Researcher: The binder covers a patch of loops and neighbouring helices on lysophospholipase L1 from Butyrivibrio.

The target is MKKIYAFGDSNTYGFDPRIGGVGRYPKNIRWTGVIDLMHEYEVNNQGYNGLSIPYSDSSIASIGRSIKEYSPDMILIMIGSNDLLNMSPASCENVGIRLRHFLLTLCDCIPEHVQRMVLVAPPKMSLGDWTDSVIVNESHKFGTVYEAIASEKGLTFLNACEWDLPLCYDGVHLTEEAHLHFAEKIISFAY

The starting minibinder, our first parent, is MTKKEAYMMFQRARQELLEEDGEEFLNKFGSDDDDDDDDDPSSDEGFEKFLQDHFGGDFLDLLRR

Predicted starting complex, target first:
Amino acid sequence: MKKIYAFGDSNTYGFDPRIGGVGRYPKNIRWTGVIDLMHEYEVNNQGYNGLSIPYSDSSIASIGRSIKEYSPDMILIMIGSNDLLNMSPASCENVGIRLRHFLLTLCDCIPEHVQRMVLVAPPKMSLGDWTDSVIVNESHKFGTVYEAIASEKGLTFLNACEWDLPLCYDGVHLTEEAHLHFAEKIISFAY
Amino acid sequence: MTKKEAYMMFQRARQELLEEDGEEFLNKFGSDDDDDDDDDPSSDEGFEKFLQDHFGGDFLDLLRR
């Protein structure tokens, strides 16, 4: 059984924006749950709605200890979308500055796990209720910015920007179809 | 205030708890793929309940502005 630690935000949590207020896609739909149900895998879903890249040394060290305690075979890190959404002006370069600090600090806390770390560039956004053309344009840079950072630290890299993942009306959150496709991409990589 | 802005303000409190006490946050608020439980603090409903229980009655009024 391969143990996967998935750290991220609402697209890792499995947030369903269509249900009035706050919802979550069922386990057999959200990508972490689809993988977890496959018996060959166990997924620890550490996705948190609305979470931006952690910035304090203490919070990052706590994540490192959580990873060590779980003792995963693979660590998926997909985060930064909420940073982009909350910036004024939106800047993928500035998200990259935050990500670089996070990853360097995390790798220093858990150097024995660096070989198991997979940086996942978030899906590019589309025009929708939560986005504008500036945000959408900056989100298209996730792949290039994140690949450079992964290369710098020797991390394995997956580019979800290239996976053509359909998004909900808000232009940010994965649809049911996108969650299933995301799971297929992770399984294909992990196998 | 837009729906996006309200959502981001609410979630900012979650970020602050992570940055303040990451061990407690991760131990109490980690998602569990076995359950879709409204009492799960990683859900917004569970997190709202946690804030009401731990920070006194009017924390949600602060999130409104």

How do they meet?

Modeller: The binder's first two helices lie along target residues 48 to 65, while its acidic loop approaches target Lys27 and Arg30. The structures and all effects on binding are a model's predictions, not measurements.

Researcher: Will the target be bound less tightly after changing binder aspartate 36 to glutamate?

Modeller: No, about equally tightly in the prediction. The loop residue loses its salt bridge to target Arg30, so that pairing seems dispensable. The parent stays.

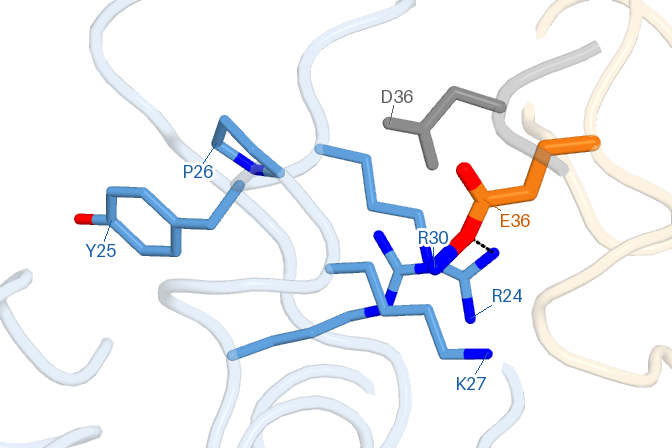
Aspartate 36 to glutamate near target Lys27 and Arg30, with the old side chain gray, the new one orange and target residues blue. Here and below, any dashes link polar atoms that lie close in one sampled model; the text follows the consensus of the predictions, so the two can differ.

Researcher: Evaluate glutamate 19 to aspartate, glutamate 23 to glycine and aspartate 34 to serine together.

Modeller: This mutant probably underperforms the parent and cannot be placed reliably. In the parent, first-helix Glu19 hydrogen-bonds to target Tyr55, Ser56 and Ser59, while binder Glu23 and Asp34 pair with target Arg65 and Lys27. Shorter reach or lost charge could each matter.

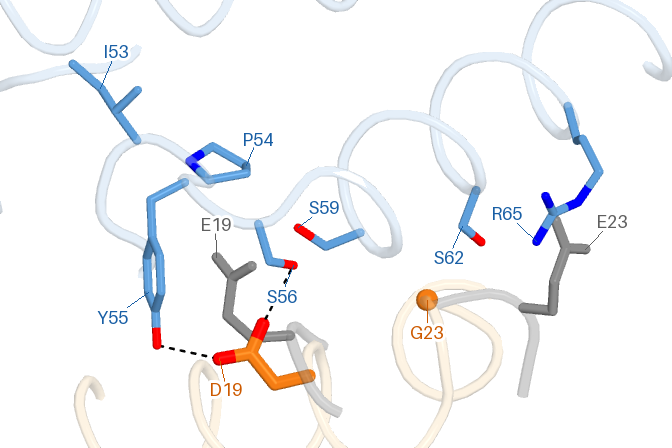
Glutamate 19 to aspartate and glutamate 23 to glycine, with target Tyr55, Ser56, Ser59 and Arg65.

Researcher: Will glutamate 19 to arginine let the binder engage more strongly?

Modeller: No, far less strongly by prediction, with no dependable pose. The target's backbone and serine hydroxyls there presumably suit a hydrogen-bond acceptor, and arginine is a long, positive donor.

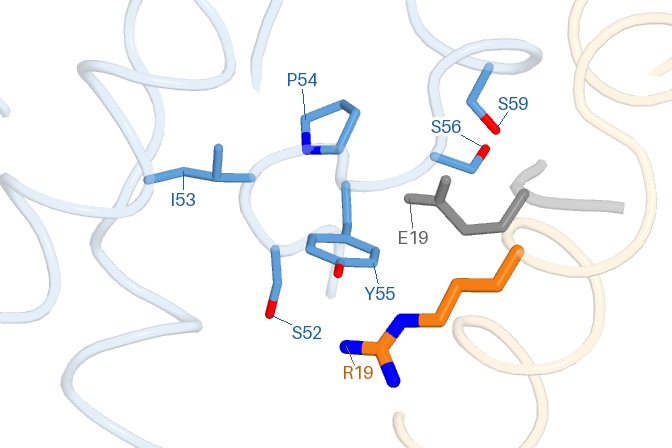
Glutamate 19 to arginine beside target Tyr55, Ser56 and Ser59.

Researcher: Does arginine 12 to lysine with glutamate 19 to tryptophan loosen binding?

Modeller: Yes, the prediction is weaker and the placement uncertain. Binder Arg12 has no lasting target contact, so I suspect the bulky ring replacing the carboxylate, though the edits are not separated.

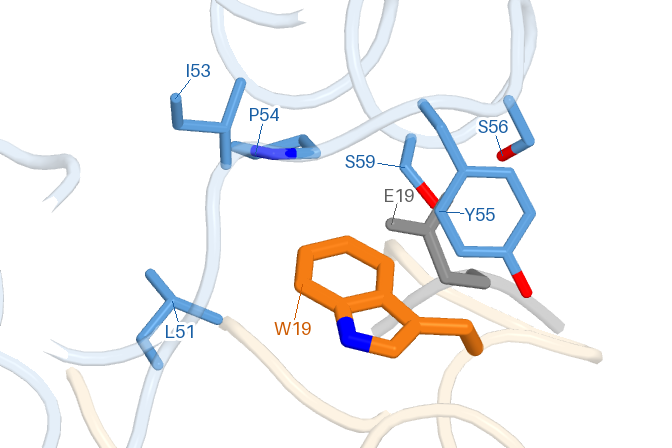
Glutamate 19 to tryptophan beside target Pro54, Tyr55 and Ser56.

Researcher: How does arginine 12 to phenylalanine, phenylalanine 25 to leucine and leucine 26 to alanine compare?

Modeller: It probably falls below the parent, and no clear pose emerges. In the second helix, Phe25 rests on target Tyr48 and Leu26 on target Ser62 and Ile63. Shrinking both may sacrifice packing.

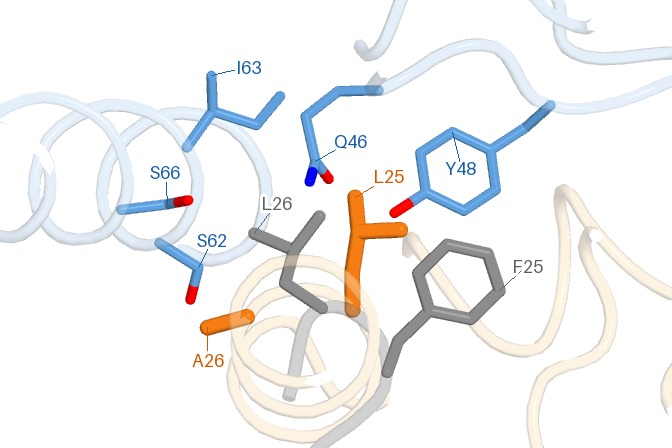
Phenylalanine 25 to leucine and leucine 26 to alanine, with target Tyr48, Ser62 and Ile63.

Researcher: Will leucine 26 to glutamine with phenylalanine 47 to tyrosine strengthen engagement?

Modeller: Yes, it is predicted to, and this mutant becomes the parent. Binder Gln26 gives up target Ile63 but hydrogen-bonds to Ser62, plausibly suiting that polar surface. Third-helix Tyr47, like the phenylalanine, makes no persistent contact here. The pose also shifts, so credit is uncertain.

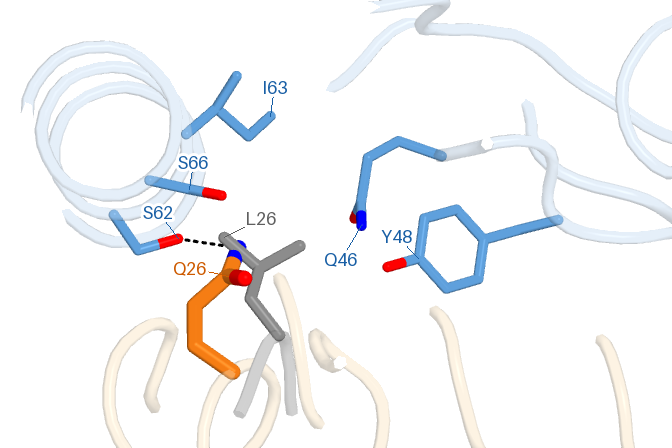
Leucine 26 to glutamine near target Ser62, Ile63 and Ser66.

Researcher: Is binding looser with tyrosine 7 to methionine, arginine 14 to methionine and aspartate 32 to asparagine?

Modeller: No, it is modelled as tighter, and all three carry forward. Binder residue 7 trades target Phe15, Val22 and Asn49 for Trp130, and residue 14 loses its hold on Tyr48 and Asn49. Neutralizing binder Asp32 removes a possible repulsion from target Glu42. The pose moves again, letting binder Gln11 bond to target Asn82 and Asn86. No single cause stands out.

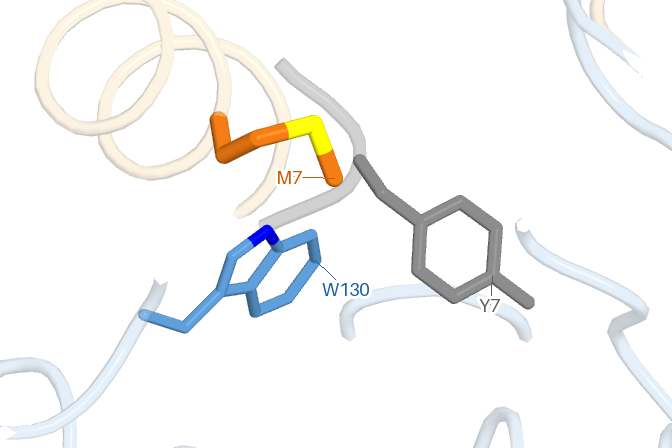
Tyrosine 7 to methionine beside target Trp130, with the old binder laid onto the new pose.

Researcher: Evaluate aspartate 34 to isoleucine with tyrosine 47 to leucine.

Modeller: It probably falls far short of the parent. Binder residue 34 exchanges salt bridges to target Arg24 and Arg30 for packing on Glu42, Asn44 and Tyr70. Binder Tyr47 by now lies against target Tyr13, Val22 and Asn49, bonding to the Asn49 backbone, whereas leucine reaches only Val22. Either loss could be costly.

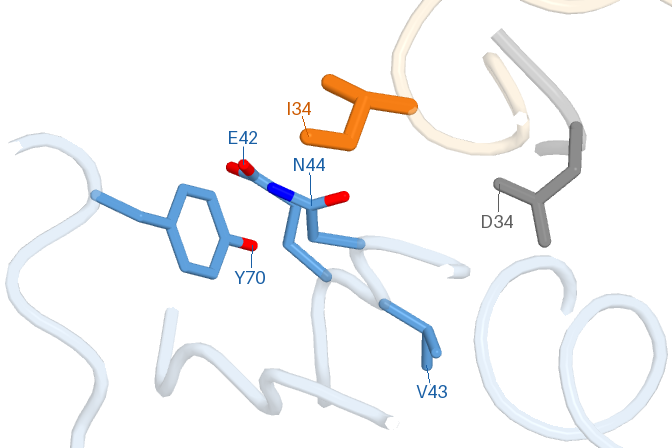
Aspartate 34 to isoleucine near target Glu42, Asn44 and Tyr70, with the old binder laid onto the new pose.

Researcher: Will glutamate 19 to glutamine give a stronger grip?

Modeller: No, a much weaker one is expected. Glutamine still bonds to target Ser56 and Ser59, though no longer to the Tyr55 backbone. Since the size hardly changes, I infer that the site prefers a charged group with both oxygens accepting.

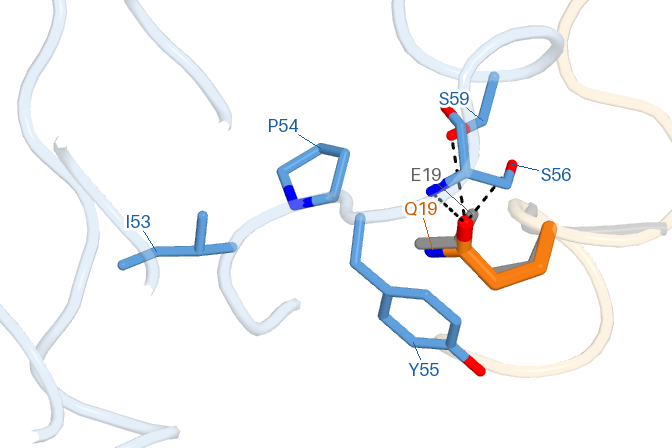
Glutamate 19 to glutamine beside target Tyr55, Ser56 and Ser59.

Researcher: Will glutamine 11 to leucine with glutamine 15 to isoleucine weaken binding?

Modeller: Yes, greatly in the prediction, and the pose is unresolved. These first-helix glutamines bond to target Asn82 and Asn86, and to the Ser52 and Ile53 backbone, respectively. Hydrocarbon side chains may cover those groups without satisfying them.

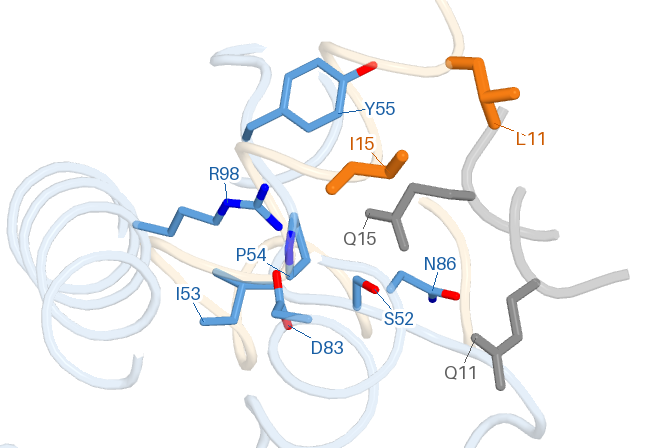
Glutamine 11 to leucine and glutamine 15 to isoleucine, laid onto the parent's pose near target Ser52, Ile53 and Asn86.

Researcher: How does glutamine 11 to serine compare?

Modeller: It probably outperforms the parent, and replaces it. Serine gives up target Asn82, keeps the bond to Asn86 and adds one to the Gly50 backbone. A small hydroxyl seems to fit this polar spot better.

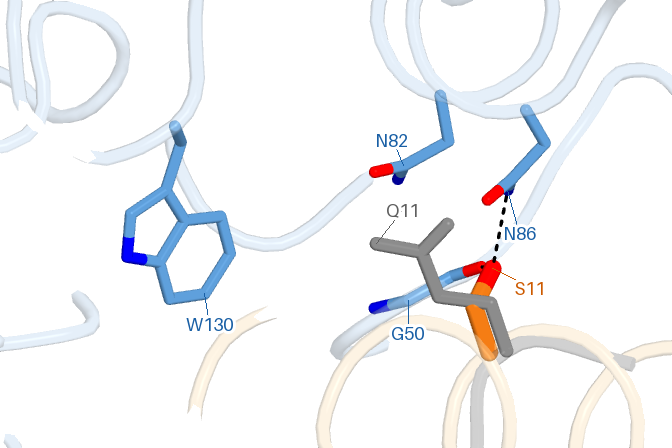
Glutamine 11 to serine among target Gly50, Asn82 and Asn86.

Researcher: Will glutamine 15 to glycine with aspartate 44 to isoleucine strengthen engagement?

Modeller: Yes, by prediction, making this the parent. Binder Gly15 abandons the bonds to target Ser52 and Ile53. In the third helix, residue 44 swaps hydrogen bonds with target Tyr13 and Val22 for packing against Val22 and Arg24, and binder Phe25 gains target Leu51. Added nonpolar contact may outweigh the losses.

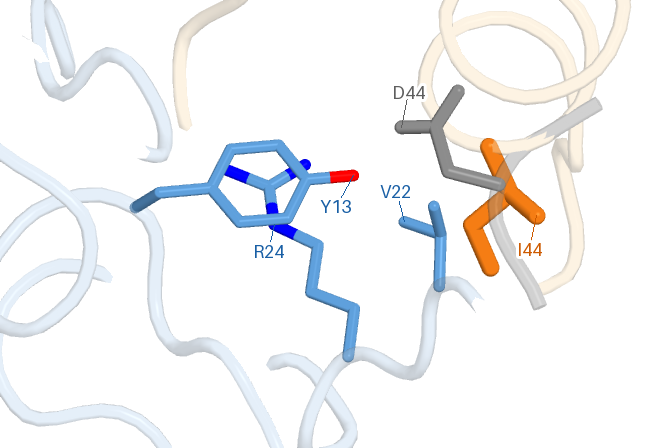
Aspartate 44 to isoleucine near target Tyr13, Val22 and Arg24.

Researcher: Is binding looser with leucine 18 to phenylalanine, glycine 30 to serine and leucine 63 to methionine?

Modeller: No, it is computed to be similar, so the parent stays. Binder Phe18 adds target Ile63 to its contacts with Leu51, Pro54 and Ser59, but binder Phe25 loses Leu51, perhaps cancelling the gain. Binder residue 30 still only grazes the target, and residue 63 keeps its backbone bond to target Gly21.

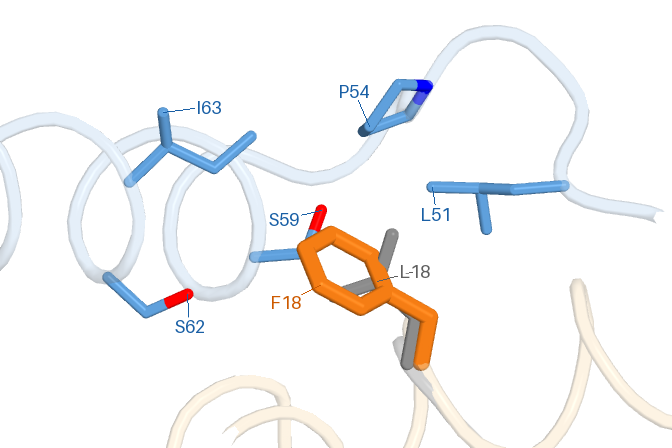
Leucine 18 to phenylalanine among target Leu51, Pro54 and Ile63.

Researcher: Evaluate leucine 18 to phenylalanine with glutamate 23 to aspartate.

Modeller: It probably matches the parent, which we keep. The same packing trade appears, and the shorter binder Asp23 still pairs with target Arg65.

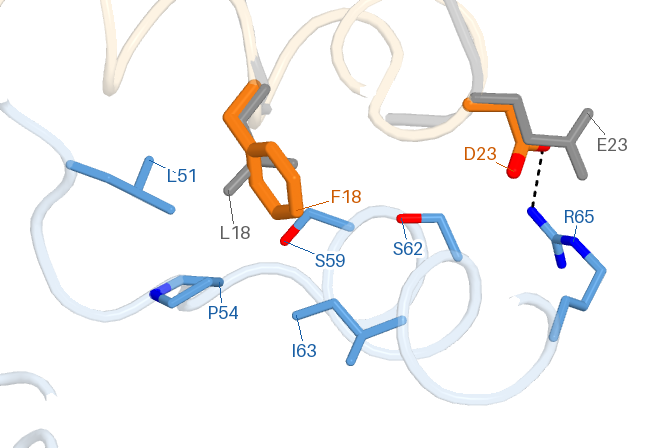
Leucine 18 to phenylalanine and glutamate 23 to aspartate, with target Leu51, Ile63 and Arg65.

Researcher: Will glutamate 19 to asparagine, phenylalanine 29 to isoleucine and aspartate 35 to valine improve the grip?

Modeller: No, it should be far weaker. Binder Asn19 retains bonds around target Tyr55 to Ser59 but lacks the charge. Binder Ile29 still meets target Tyr48, Val35 trades target Lys27 for Glu42, and Gln26 loses target Ser62 and Ser66. Earlier mutants implicate position 19, without excluding the others.

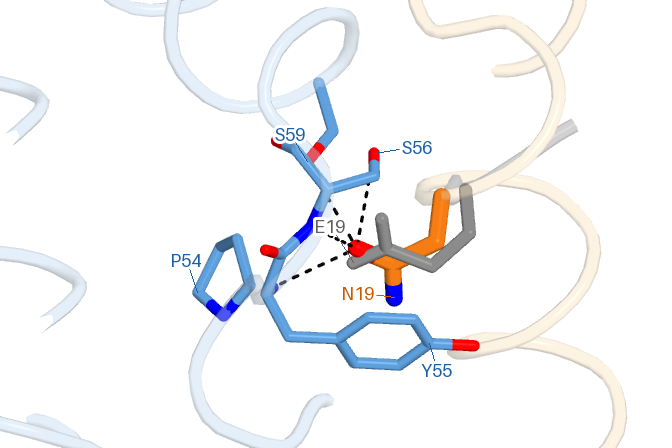
Glutamate 19 to asparagine beside target Tyr55, Ser56 and Ser59.

Researcher: Does glycine 15 to glutamine, with glutamate 23 to aspartate and glycine 30 to serine, loosen binding?

Modeller: No, the prediction is about equal, and the parent stands. Binder Gln15 regains the target's Ser52 and Ile53 backbone, Asp23 holds target Arg65, and Ser30 bonds to target Gln46, while Phe25 loses target Leu51. The added hydrogen bonds bring no evident net benefit.

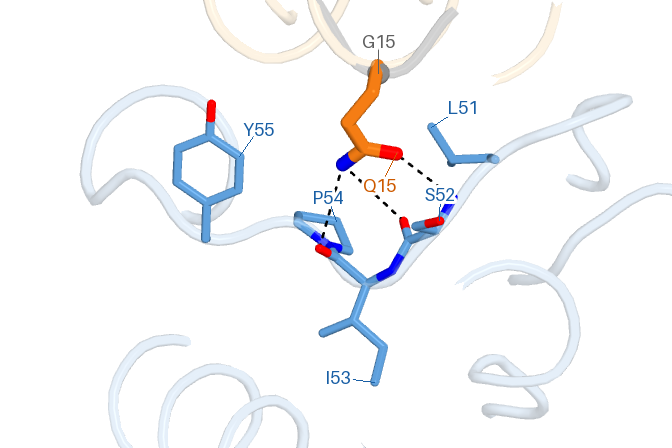
Glycine 15 to glutamine near target Ser52 and Ile53.

Researcher: How does phenylalanine 10 to asparagine with serine 11 to leucine compare?

Modeller: It probably does far worse, with no trustworthy placement. Binder Phe10's ring on target Asn49 is removed, as is Ser11's hydroxyl, which bonds to target Gly50 and Asn86. Either could matter.

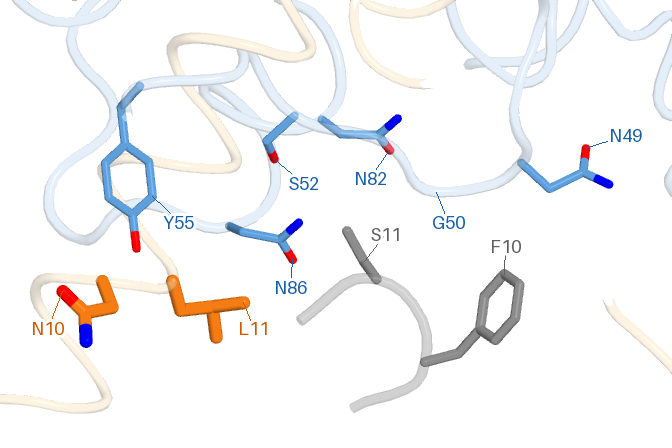
Phenylalanine 10 to asparagine and serine 11 to leucine, laid onto the parent's pose near target Asn49, Gly50 and Asn86.

Researcher: Which design is best overall?

Modeller: The current parent, carrying Met7, Ser11, Met14, Gly15, Gln26, Asn32, Ile44 and Tyr47. It is predicted to bind far better than the start, with a confidently modelled interface.

Its sequence is MTKKEAMMMFSRAMGELLEEDGEEFQNKFGSNDDDDDDDDPSSIEGYEKFLQDHFGGDFLDLLRR

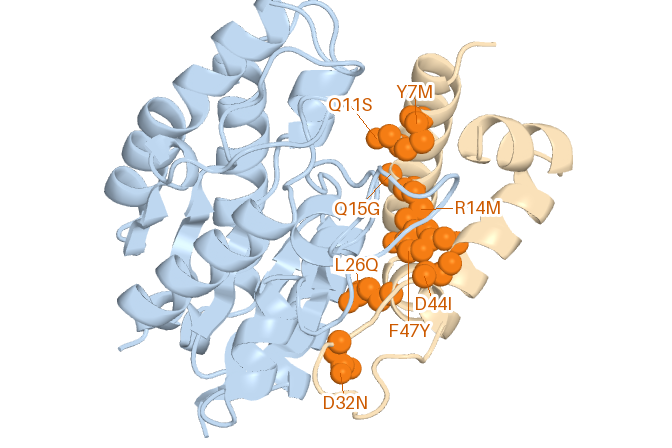
The final complex, with the target pale blue, the binder pale orange and side chains differing from the start as orange spheres.

Researcher: What does this target want from a binder?

Modeller: The predictions most clearly favor glutamate at binder position 19, facing target Tyr55, Ser56 and Ser59, and serine at 11, between target Gly50 and Asn86. With less isolated evidence, they favor glutamine at 26 for target Ser62 and Ser66, tyrosine at 47 for target Tyr13 and Asn49, and nonpolar packing from positions 7, 10, 18, 25 and 44. Either acid at 23 can pair with target Arg65, and position 18 accommodates leucine or phenylalanine. They disfavor replacing Glu19, even conservatively, and, more tentatively, leucine at 11 or hydrophobic replacements for the binder's loop aspartates 34 and 35.